Engineer: The target is the bacterial addiction module toxin RelE: MKLIFDPRAEKFLDKIRDKERTKVFEYILLFEEYGFELDNRYLKKVTKNIWELRPKNIRLFFIKRATNYLIVHAMYKKSQKITKKTLKLLEKRIKSYL

The starting design is an antibody Fv: VH: QVQLVESGAEVKKPGSSVKVSCKASGGTFSMYALSWVRQAPGRGLEWMGRFIPRYGTANYAQNFPGRVTITADKSTSTVYMELRSLTSDDTAVYYCARISIPFVLGVWGQGTMVTVSS VL: AIRMTQSPSTLSASVGDRVTITCRASQTIDNYLAWYQQKPGKAPKLLIYDSSKLHSGVPSRFSGSGSGTEFTLTISSLQPDDFATYYCQQLDDDDEFTFGQGTRLEIK

Folding the sequences together gives this model.
């Protein structure tokens, strides 16, 4: 299984610190190796179709698409719970791929 | 079946540099993340940094400000650690290790002795 | 960086003894802790990950516990092969993955 990036999520990764980007990539390797066997420290379900990887203070939201997984959005964690604003953004971006 | 084989022992003069290699086999190199760890004679383990060959990204320990560079050659599945501005305090065995689930060092190279003496 | 402190620095025990080594973190690391065994002249070997999970091929006499800032490695019935130095390592800090200073286990 492989995670690929929406261009806007990739642009976020270009702006973060090197240490943060390395942690993000480690989590991507973890998911590609272990998939949904990862526990809540690494991987959490957001909705029926949306998952998040949790590298420290960064969140990577992804969906399944064909044989791959697509990271539709990346952001710094803003609060303990995902906001309605973020959910609306995710839904809008996912629509553009369906 | 992942194996890490390091380069041979080296003797260096103060002020010079050393570059230790770590050749990986038995797995998919693009899935590797690696750390370098050193150990001075009779002393404990010291984490030096980590590197992800697929993405070309590294983090380095603060105790080595500007002195360590980790690189890779994908065509030979080899990772390199270069330590510059050597002093006698850098005399140590240098290990490469593969980061496994969850970020622990599950596979280790045999170690490379680097001796820094005048 | 997160400082890891092990105790004791050296431990002498007899075959068959129950042995406990502790590791203390300068701040919470949840359960992001590993234990390694190192014999003279050899690379370290992973024993325990996630504070308490036994790595494949490690004898069941080894166990780990703890979370937050205090962690233990226990050997329930010491064997001659267990003479070694043991290290904990924290894996929570983005900046570096520091080791404890080590505990040398000597068999009487």
């Amino acid at each position: 299984m492989k995670l690929i990036f929406d261009p806007r999520a990739e642009k976020f990764l270009d702006k973060i610190r090197d240490k943060e980007r390395t942690k993000v990539f480690e989590y991507i390797l973890l998911f590609e190796e272990y998939g949904f066997e990862l526990d809540n420290r690494y991987l959490k379900k957001v909705t029926k179709n949306i998952w998040e990887l949790r590298p420290k203070n960064i969140r990577l939201f992804f969906i399944k698409r064909a044989t791959n997984y697509l990271i539709v959005h990346a952001m710094y964690k803003k609060s303990q719970k995902i906001t309605k604003k973020t959910l609306k953004l995710l839904e809008k971006r996912i629509k553009s791929y369906l | 079946q992942v194996q890490l084989v390091e380069s041979g022992a080296e003797v260096k003069k103060p002020g010079s540099s050393v570059k230790v290699s770590c050749k990986a086999s038995g797995g998919t190199f693009s899935m590797y993340a690696l750390s370098w760890v050193r150990q001075a004679p009779g002393r404990g383990l010291e984490w030096m940094g980590r590197f992800i060959p697929r993405y070309g990204t590294a983090n380095y320990a603060q105790n080595f400000p500007g002195r360590v560079t980790i690189t890779a050659d994908k065509s030979t599945s080899t990772v390199y650690m270069e330590l510059r501005s050597l002093t006698s305090d850098d005399t140590a065995v240098y290990y490469c290790a593969r980061i496994s689930i969850p970020f622990v060092l599950g596979v280790w190279g045999q170690g490379t002795m680097v001796t820094v003496s005048s | 960086a997160i400082r890891m402190t092990q105790s004791p620095s050296t431990l002498s025990a007899s075959v068959g003894d129950r042995v406990t080594i502790t590791c203390r973190a300068s701040q919470t690391i949840d359960n992001y802790l590993a234990w390694y065994q190192q014999k003279p002249g050899k690379a370290p070997k992973l024993l325990i990950y996630d504070s308490s999970k036994l790595h494949s091929g490690v004898p069941s006499r080894f166990s780990g516990s703890g979370s937050g800032t205090e962690f233990t490695l226990t050997i329930s019935s010491l064997q001659p092969d267990d003479f070694a130095t043991y290290y904990c390592q924290q894996l929570d800090d983005d900046d570096e993955f520091t080791f404890g200073q080590g505990t040398r286990l000597e068999i009487k």

How does it sit on the target?

Analyst: It lies along a helical stretch and the neighbouring loops. Numbering is sequential along each chain, and residues without a VH or VL label belong to RelE. VH Ile52 and VH Tyr55 rest against Phe25, while VH Phe103 covers Glu26, Tyr27 and Leu30. VH Arg50 and VH Arg54 form salt bridges with Glu26 and Glu32, and VL aspartates pair with Lys19, Arg41 and Lys56. All the structures and outcomes here are computed, so they are plausible predictions that no measurement confirms.

Engineer: What does VH Thr57Trp do in the first round?

Analyst: Predicted affinity falls, and the starting design remains the running best. The threonine, in CDR-H2, lies against Phe25. The tryptophan cannot be placed reliably, so crowding by its large ring is only a possible explanation.

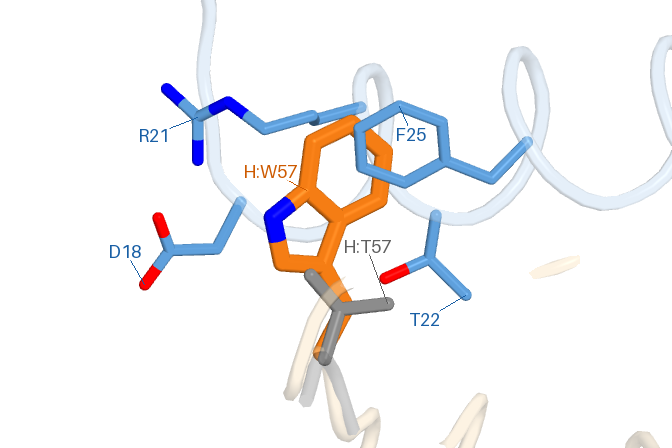
VH Thr57Trp is overlaid on the earlier pose, with the old side chain gray, the new one orange, and RelE Asp18, Arg21, Thr22 and Phe25 blue. Here and below, any dashes link polar atoms that lie close in one sampled model; the text follows the consensus of the predictions, so the two can differ.

Engineer: And VH Ala33Ile, in CDR-H1?

Analyst: It ranks higher and becomes the running best. Alanine only grazes Leu29, whereas isoleucine settles against both Leu29 and Glu26. The larger hydrophobic side chain probably fills space left open beside the helix.

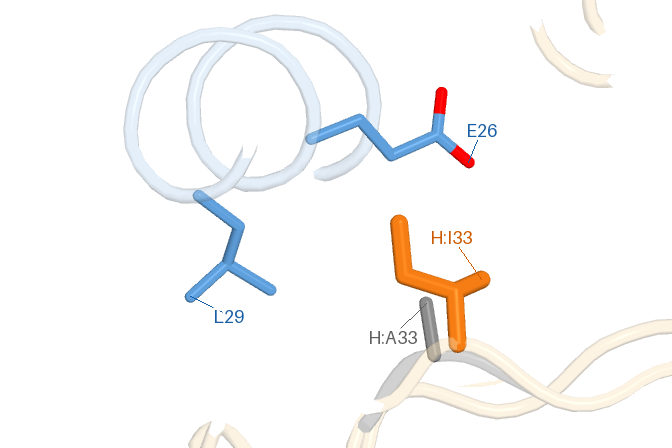
VH Ala33Ile is shown with RelE Glu26 and Leu29.

Engineer: What about VH Ser30Met in the same loop?

Analyst: Predicted binding is reduced, so serine stays. Both residues merely brush Leu29, and the contacts do not explain the loss.

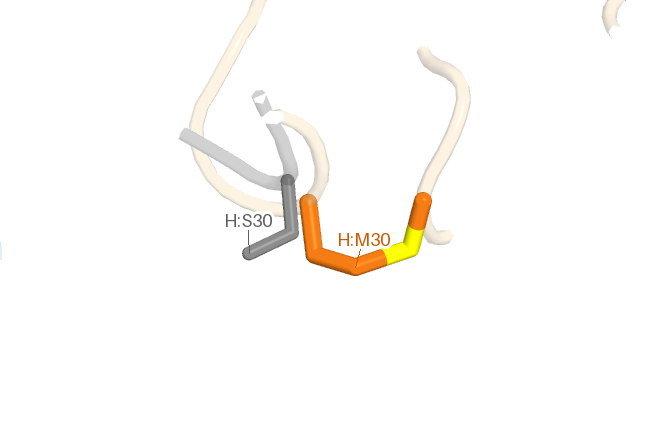
VH Ser30Met is shown with no RelE residue close enough to draw.

Engineer: How do VH Ile52Tyr and VH Phe103Trp fare together?

Analyst: They come out far behind in the prediction and are dropped. In the running best, VH Ile52 meets Glu26, and VH Phe103, in CDR-H3, meets Glu26, Tyr27 and Leu30. The variant has no dependable modelled position. Extra bulk may disrupt a close fit, but neither change can be blamed alone.

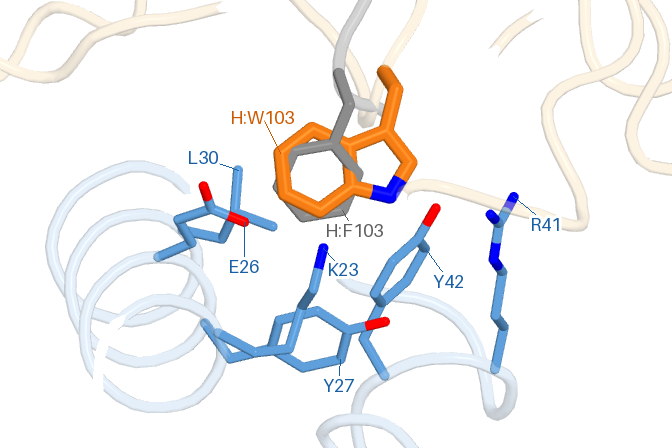
VH Phe103Trp is shown among RelE Lys23, Glu26, Tyr27, Leu30, Arg41 and Tyr42.

Engineer: What comes of VH Asn59Asp with VH Ile101Gln?

Analyst: Predicted binding is essentially unchanged, and neither is kept. VH position 59 shifts its contact from Thr22 to Lys19. VH Ile101 skims Leu30, Tyr34 and Tyr42, while glutamine skims only Tyr34. Elsewhere, VL Asp94 gains a salt bridge to Lys56 and VL Lys53 loses one to Asp39, so gains and losses may cancel.

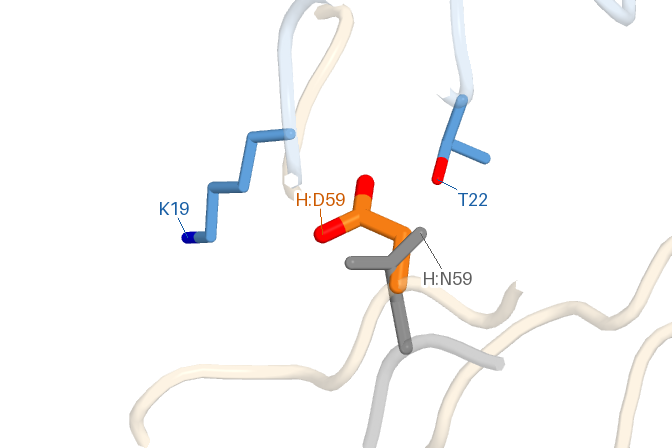
VH Asn59Asp appears beside RelE Lys19 and Thr22.

Engineer: What happens with VH Thr57Ala?

Analyst: Predicted affinity rises, and the change joins the running best. Threonine leans on Phe25, whereas alanine sits against Thr22. Given the loss with tryptophan, this position seems to prefer a small side chain, perhaps because it lets the loop settle against the helix.

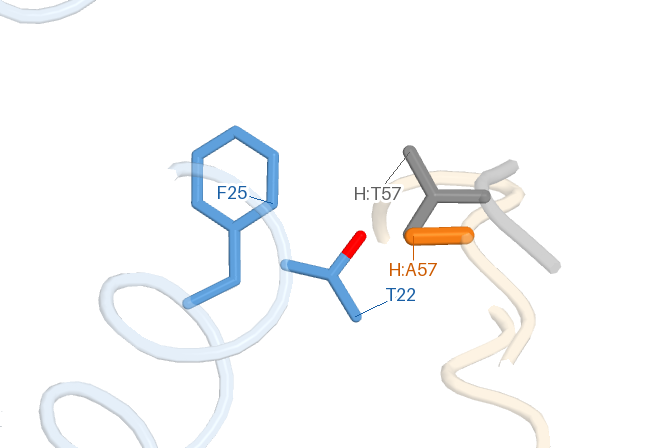
VH Thr57Ala is shown with RelE Thr22 and Phe25.

Engineer: And VH Pro102Ser, in CDR-H3?

Analyst: The modelled interaction gets stronger, so serine is carried forward. The contacts do not account for this: proline rests on Leu30, Tyr34 and Tyr42, while serine hardly reaches Tyr42. Proline restricts the backbone, and replacing it may let the loop take a more suitable shape.

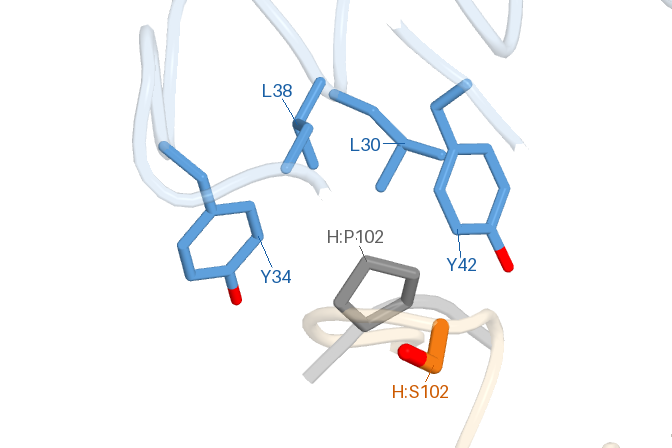
VH Pro102Ser appears with RelE Leu30, Tyr34, Leu38 and Tyr42.

Engineer: This round pairs VH Ile52Leu with VL Asp92Tyr. What is the result?

Analyst: Predicted binding is improved, and both enter the running best. Leucine keeps the contacts with Phe25 and Glu26 and adds Leu29, plausibly because it branches farther from the backbone. In CDR-L3, VL position 92 trades a glancing contact with Arg41 for one with Lys56, and VL Asp95 gains a salt bridge to Lys23. Either change, or both, could be responsible.

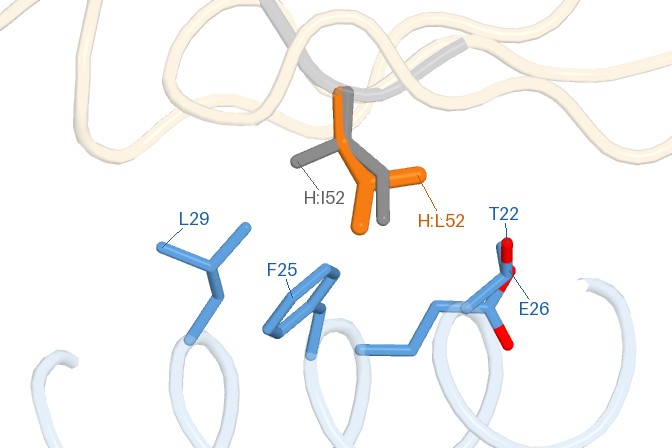
VH Ile52Leu is shown with RelE Thr22, Phe25, Glu26 and Leu29.

Engineer: What does VH Leu52Arg do at that same position?

Analyst: It ranks far lower, so leucine stays. Leucine nestles against Phe25, Glu26 and Leu29, but no trustworthy placement emerges for arginine. Although Glu26 offers an opposite charge, a long, charged side chain probably suits this largely hydrophobic patch poorly.

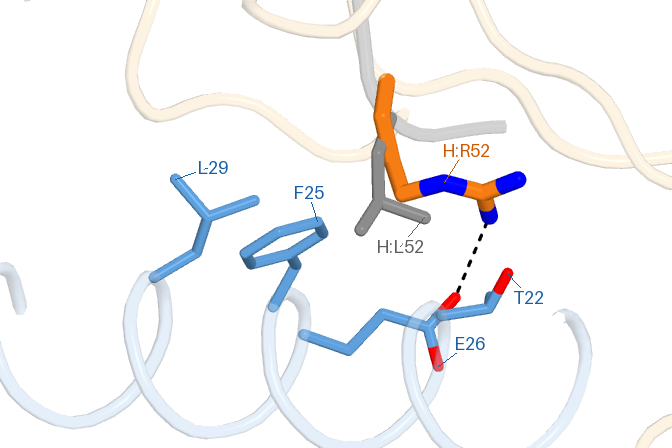
VH Leu52Arg appears with RelE Thr22, Phe25, Glu26 and Leu29.

Engineer: How about VH Ser100Gly, in CDR-H3?

Analyst: It ranks about level with the running best and is set aside. Both residues only graze Leu30 and Tyr34, suggesting that the serine side chain contributes little. Neighbouring VH Ile101 loses its contact with Leu38 at no evident cost.

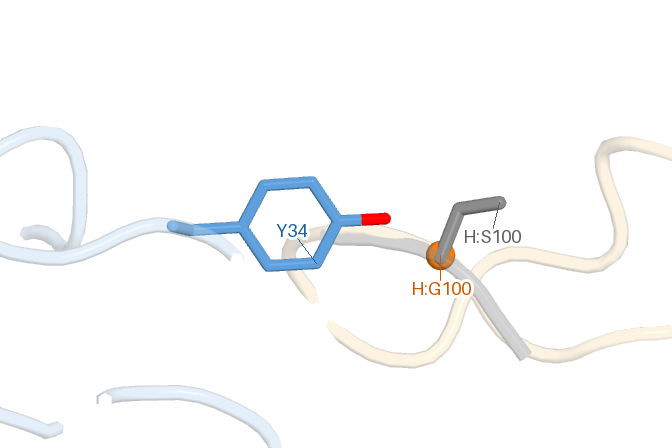
VH Ser100Gly is shown beside RelE Tyr34.

Engineer: And VH Met31Arg combined with VH Ser100Gly?

Analyst: Predicted affinity holds about steady, so neither is adopted. The methionine, in CDR-H1, lies against Glu32 and Glu33. Arginine keeps those contacts, adding a salt bridge to Glu33 and hydrogen bonds to the backbone of Met1 and Glu32. Glycine, like serine, stays at the fringe of Leu30 and Tyr34.

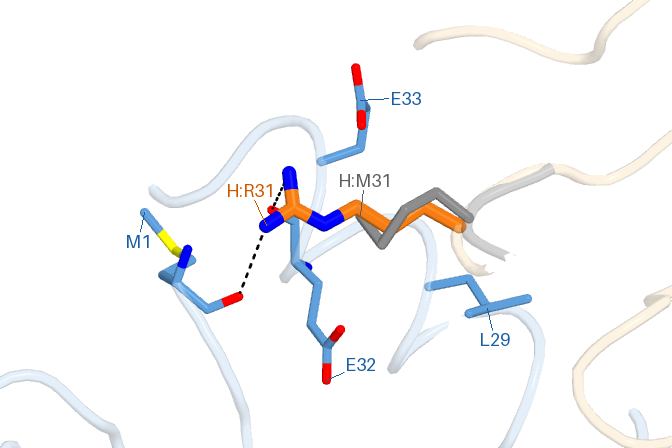
VH Met31Arg is shown with RelE Met1, Leu29, Glu32 and Glu33.

Engineer: What if VH Met31Arg comes with VL Tyr32Arg?

Analyst: The pair comes out roughly even in the prediction and is not kept. VH Arg31 makes the same new bonds, while VH Arg50 loses its packing against Glu26. In CDR-L1, VL Arg32 lies against Arg41 as the tyrosine does, but brings two positive charges together, which may offset any gain.

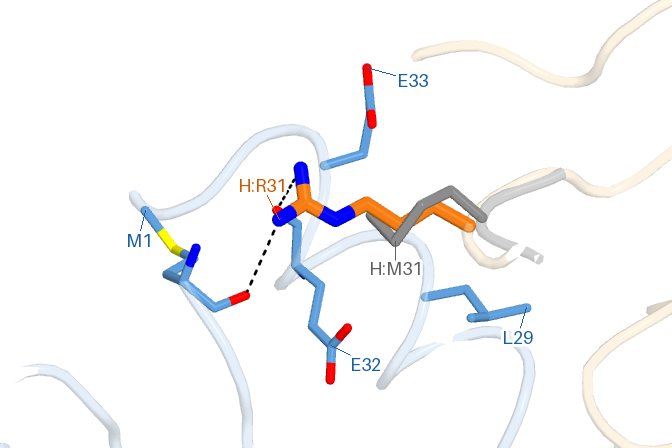
VH Met31Arg appears beside RelE Met1, Leu29, Glu32 and Glu33.

Engineer: What does VH Tyr32Leu do?

Analyst: Predicted binding is about the same, and tyrosine stays. Either residue makes only marginal contact with Leu29, so this CDR-H1 side chain seems to matter little to the interface.

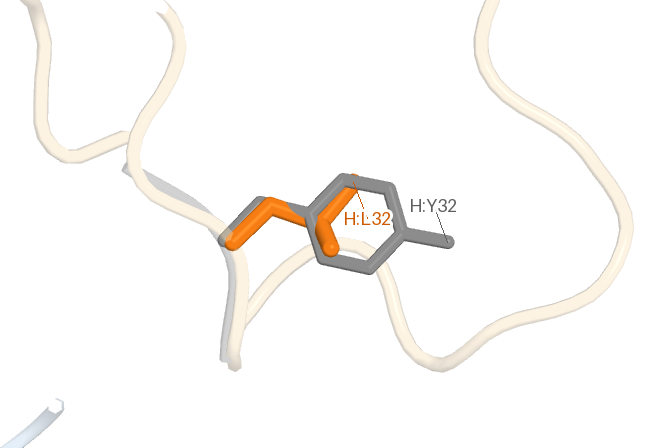
VH Tyr32Leu is shown with no RelE residue near enough to include.

Engineer: How does VH Leu34Ile with VL Tyr32Arg compare?

Analyst: It ranks alongside the running best, which stays as it is. Neither residue at VH position 34 touches RelE consistently. VL Arg32 retains the contact with Arg41 and forms a salt bridge to Asp39, so it meets both a like and an opposite charge.

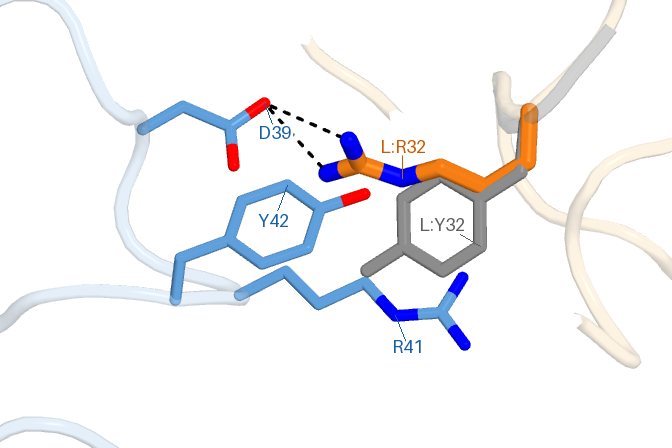
VL Tyr32Arg is shown with RelE Asp39, Arg41 and Tyr42.

Engineer: What about VH Met31Arg alone?

Analyst: The modelled interaction is about as strong as before, so methionine remains. Arginine preserves the packing, pairs with Glu33 and hydrogen-bonds to the Glu32 backbone. VH Arg98 gains a hydrogen bond to Tyr34, while VH Arg50 loses its packing on Glu26. Charged groups must shed water to pair up, which may be why the added bonds bring no net benefit.

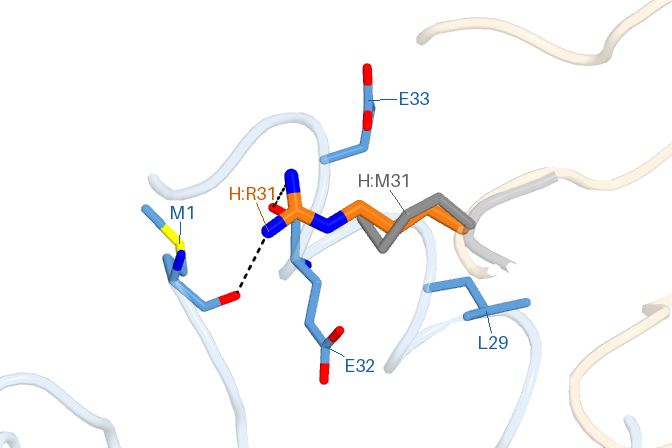
VH Met31Arg is drawn with RelE Met1, Leu29, Glu32 and Glu33.

Engineer: And VL Tyr32Arg alone?

Analyst: Predicted affinity hardly moves, and tyrosine is retained. Both side chains rest on Arg41. The arginine's new salt bridge to Asp39 is plausibly balanced by repulsion from Arg41.

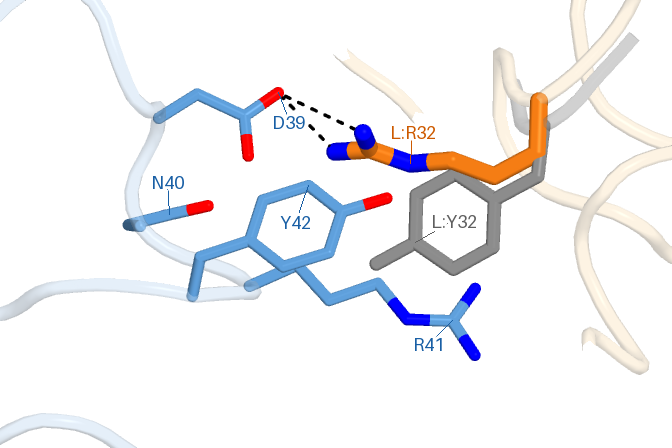
VL Tyr32Arg appears with RelE Asp39, Asn40, Arg41 and Tyr42.

Engineer: What follows from VH Gly56Asp, in CDR-H2?

Analyst: Predicted binding is effectively unchanged, so glycine stays. Neither residue has a lasting contact with RelE, and the added charge apparently finds no partner. VH Ile101 loses its contact with Leu38, again without a clear penalty.

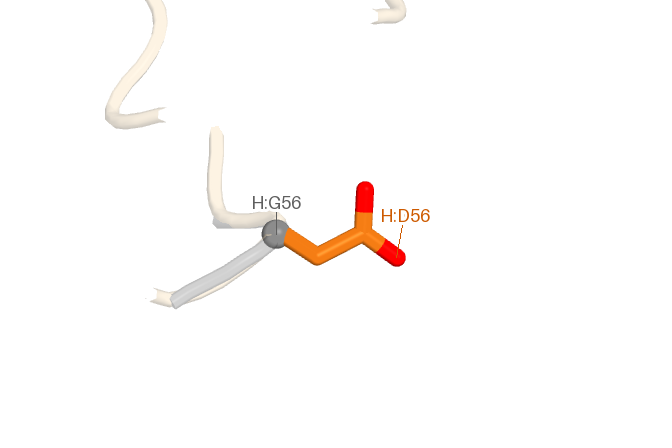
VH Gly56Asp is shown with no RelE residue within drawing range.

Engineer: How does VL Asp94Trp, in CDR-L3, fare?

Analyst: Predicted affinity falls sharply, and the change is discarded. In the running best, the aspartate forms salt bridges with Lys23 and Lys56. Tryptophan lies against Lys23 and Tyr27 but gives up both bridges. Packing seems a poor substitute for a negative charge between these lysines.

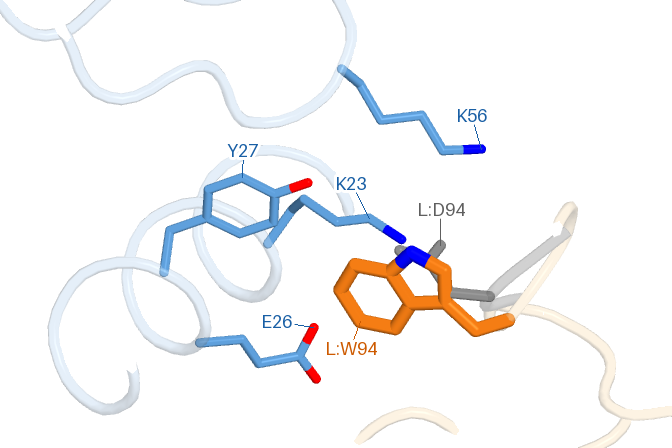
VL Asp94Trp is shown with RelE Lys23, Glu26, Tyr27 and Lys56.

Engineer: Which design is best overall?

Analyst: The one carrying VH Ala33Ile, VH Ile52Leu, VH Thr57Ala, VH Pro102Ser and VL Asp92Tyr. It comes out far ahead of the start in the prediction, and its interface is modelled with confidence.

Its sequences are: VH: QVQLVESGAEVKKPGSSVKVSCKASGGTFSMYILSWVRQAPGRGLEWMGRFLPRYGAANYAQNFPGRVTITADKSTSTVYMELRSLTSDDTAVYYCARISISFVLGVWGQGTMVTVSS VL: AIRMTQSPSTLSASVGDRVTITCRASQTIDNYLAWYQQKPGKAPKLLIYDSSKLHSGVPSRFSGSGSGTEFTLTISSLQPDDFATYYCQQLYDDDEFTFGQGTRLEIK

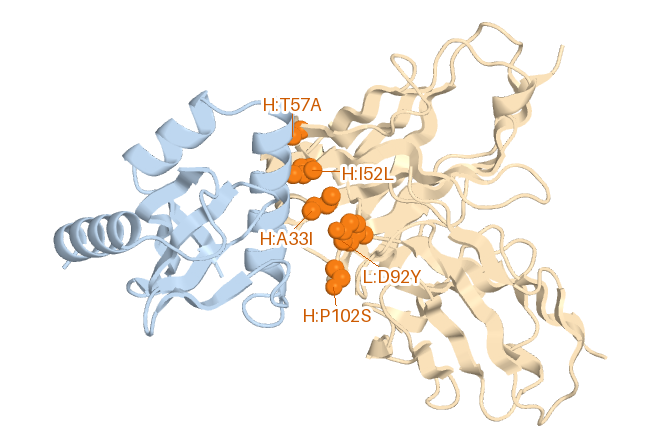
The final complex shows RelE in pale blue and the Fv in pale orange, with side chains that differ from the start as orange spheres.

Engineer: So what does this target want from a binder?

Analyst: The predictions favor closely fitted hydrophobic side chains along the helix from Phe25 to Leu30, supplied by VH Ile33, VH Leu52, VH Tyr55 and VH Phe103. They also favor a small residue at VH position 57, beside Thr22, and serine over proline at VH position 102. In the best design, the adjacent VH Ile101 lies against Tyr34, Glu37 and Leu38.

Complementary charges surround that core. VH Arg50, VH Arg54 and VH Arg98 pair with Glu26, Glu32 and Glu33 respectively, though no round tests them. VL Asp94 bridges Lys23 and Lys56, with VL Asp95 also engaging Lys23.

The predictions argue against tryptophan at VH position 57, arginine at VH position 52, methionine at VH position 30, enlarging VH positions 52 and 103 together, and trading the charge of VL Asp94 for bulk. Extra salt bridges from arginine at VH position 31 or VL position 32 bring no predicted advantage.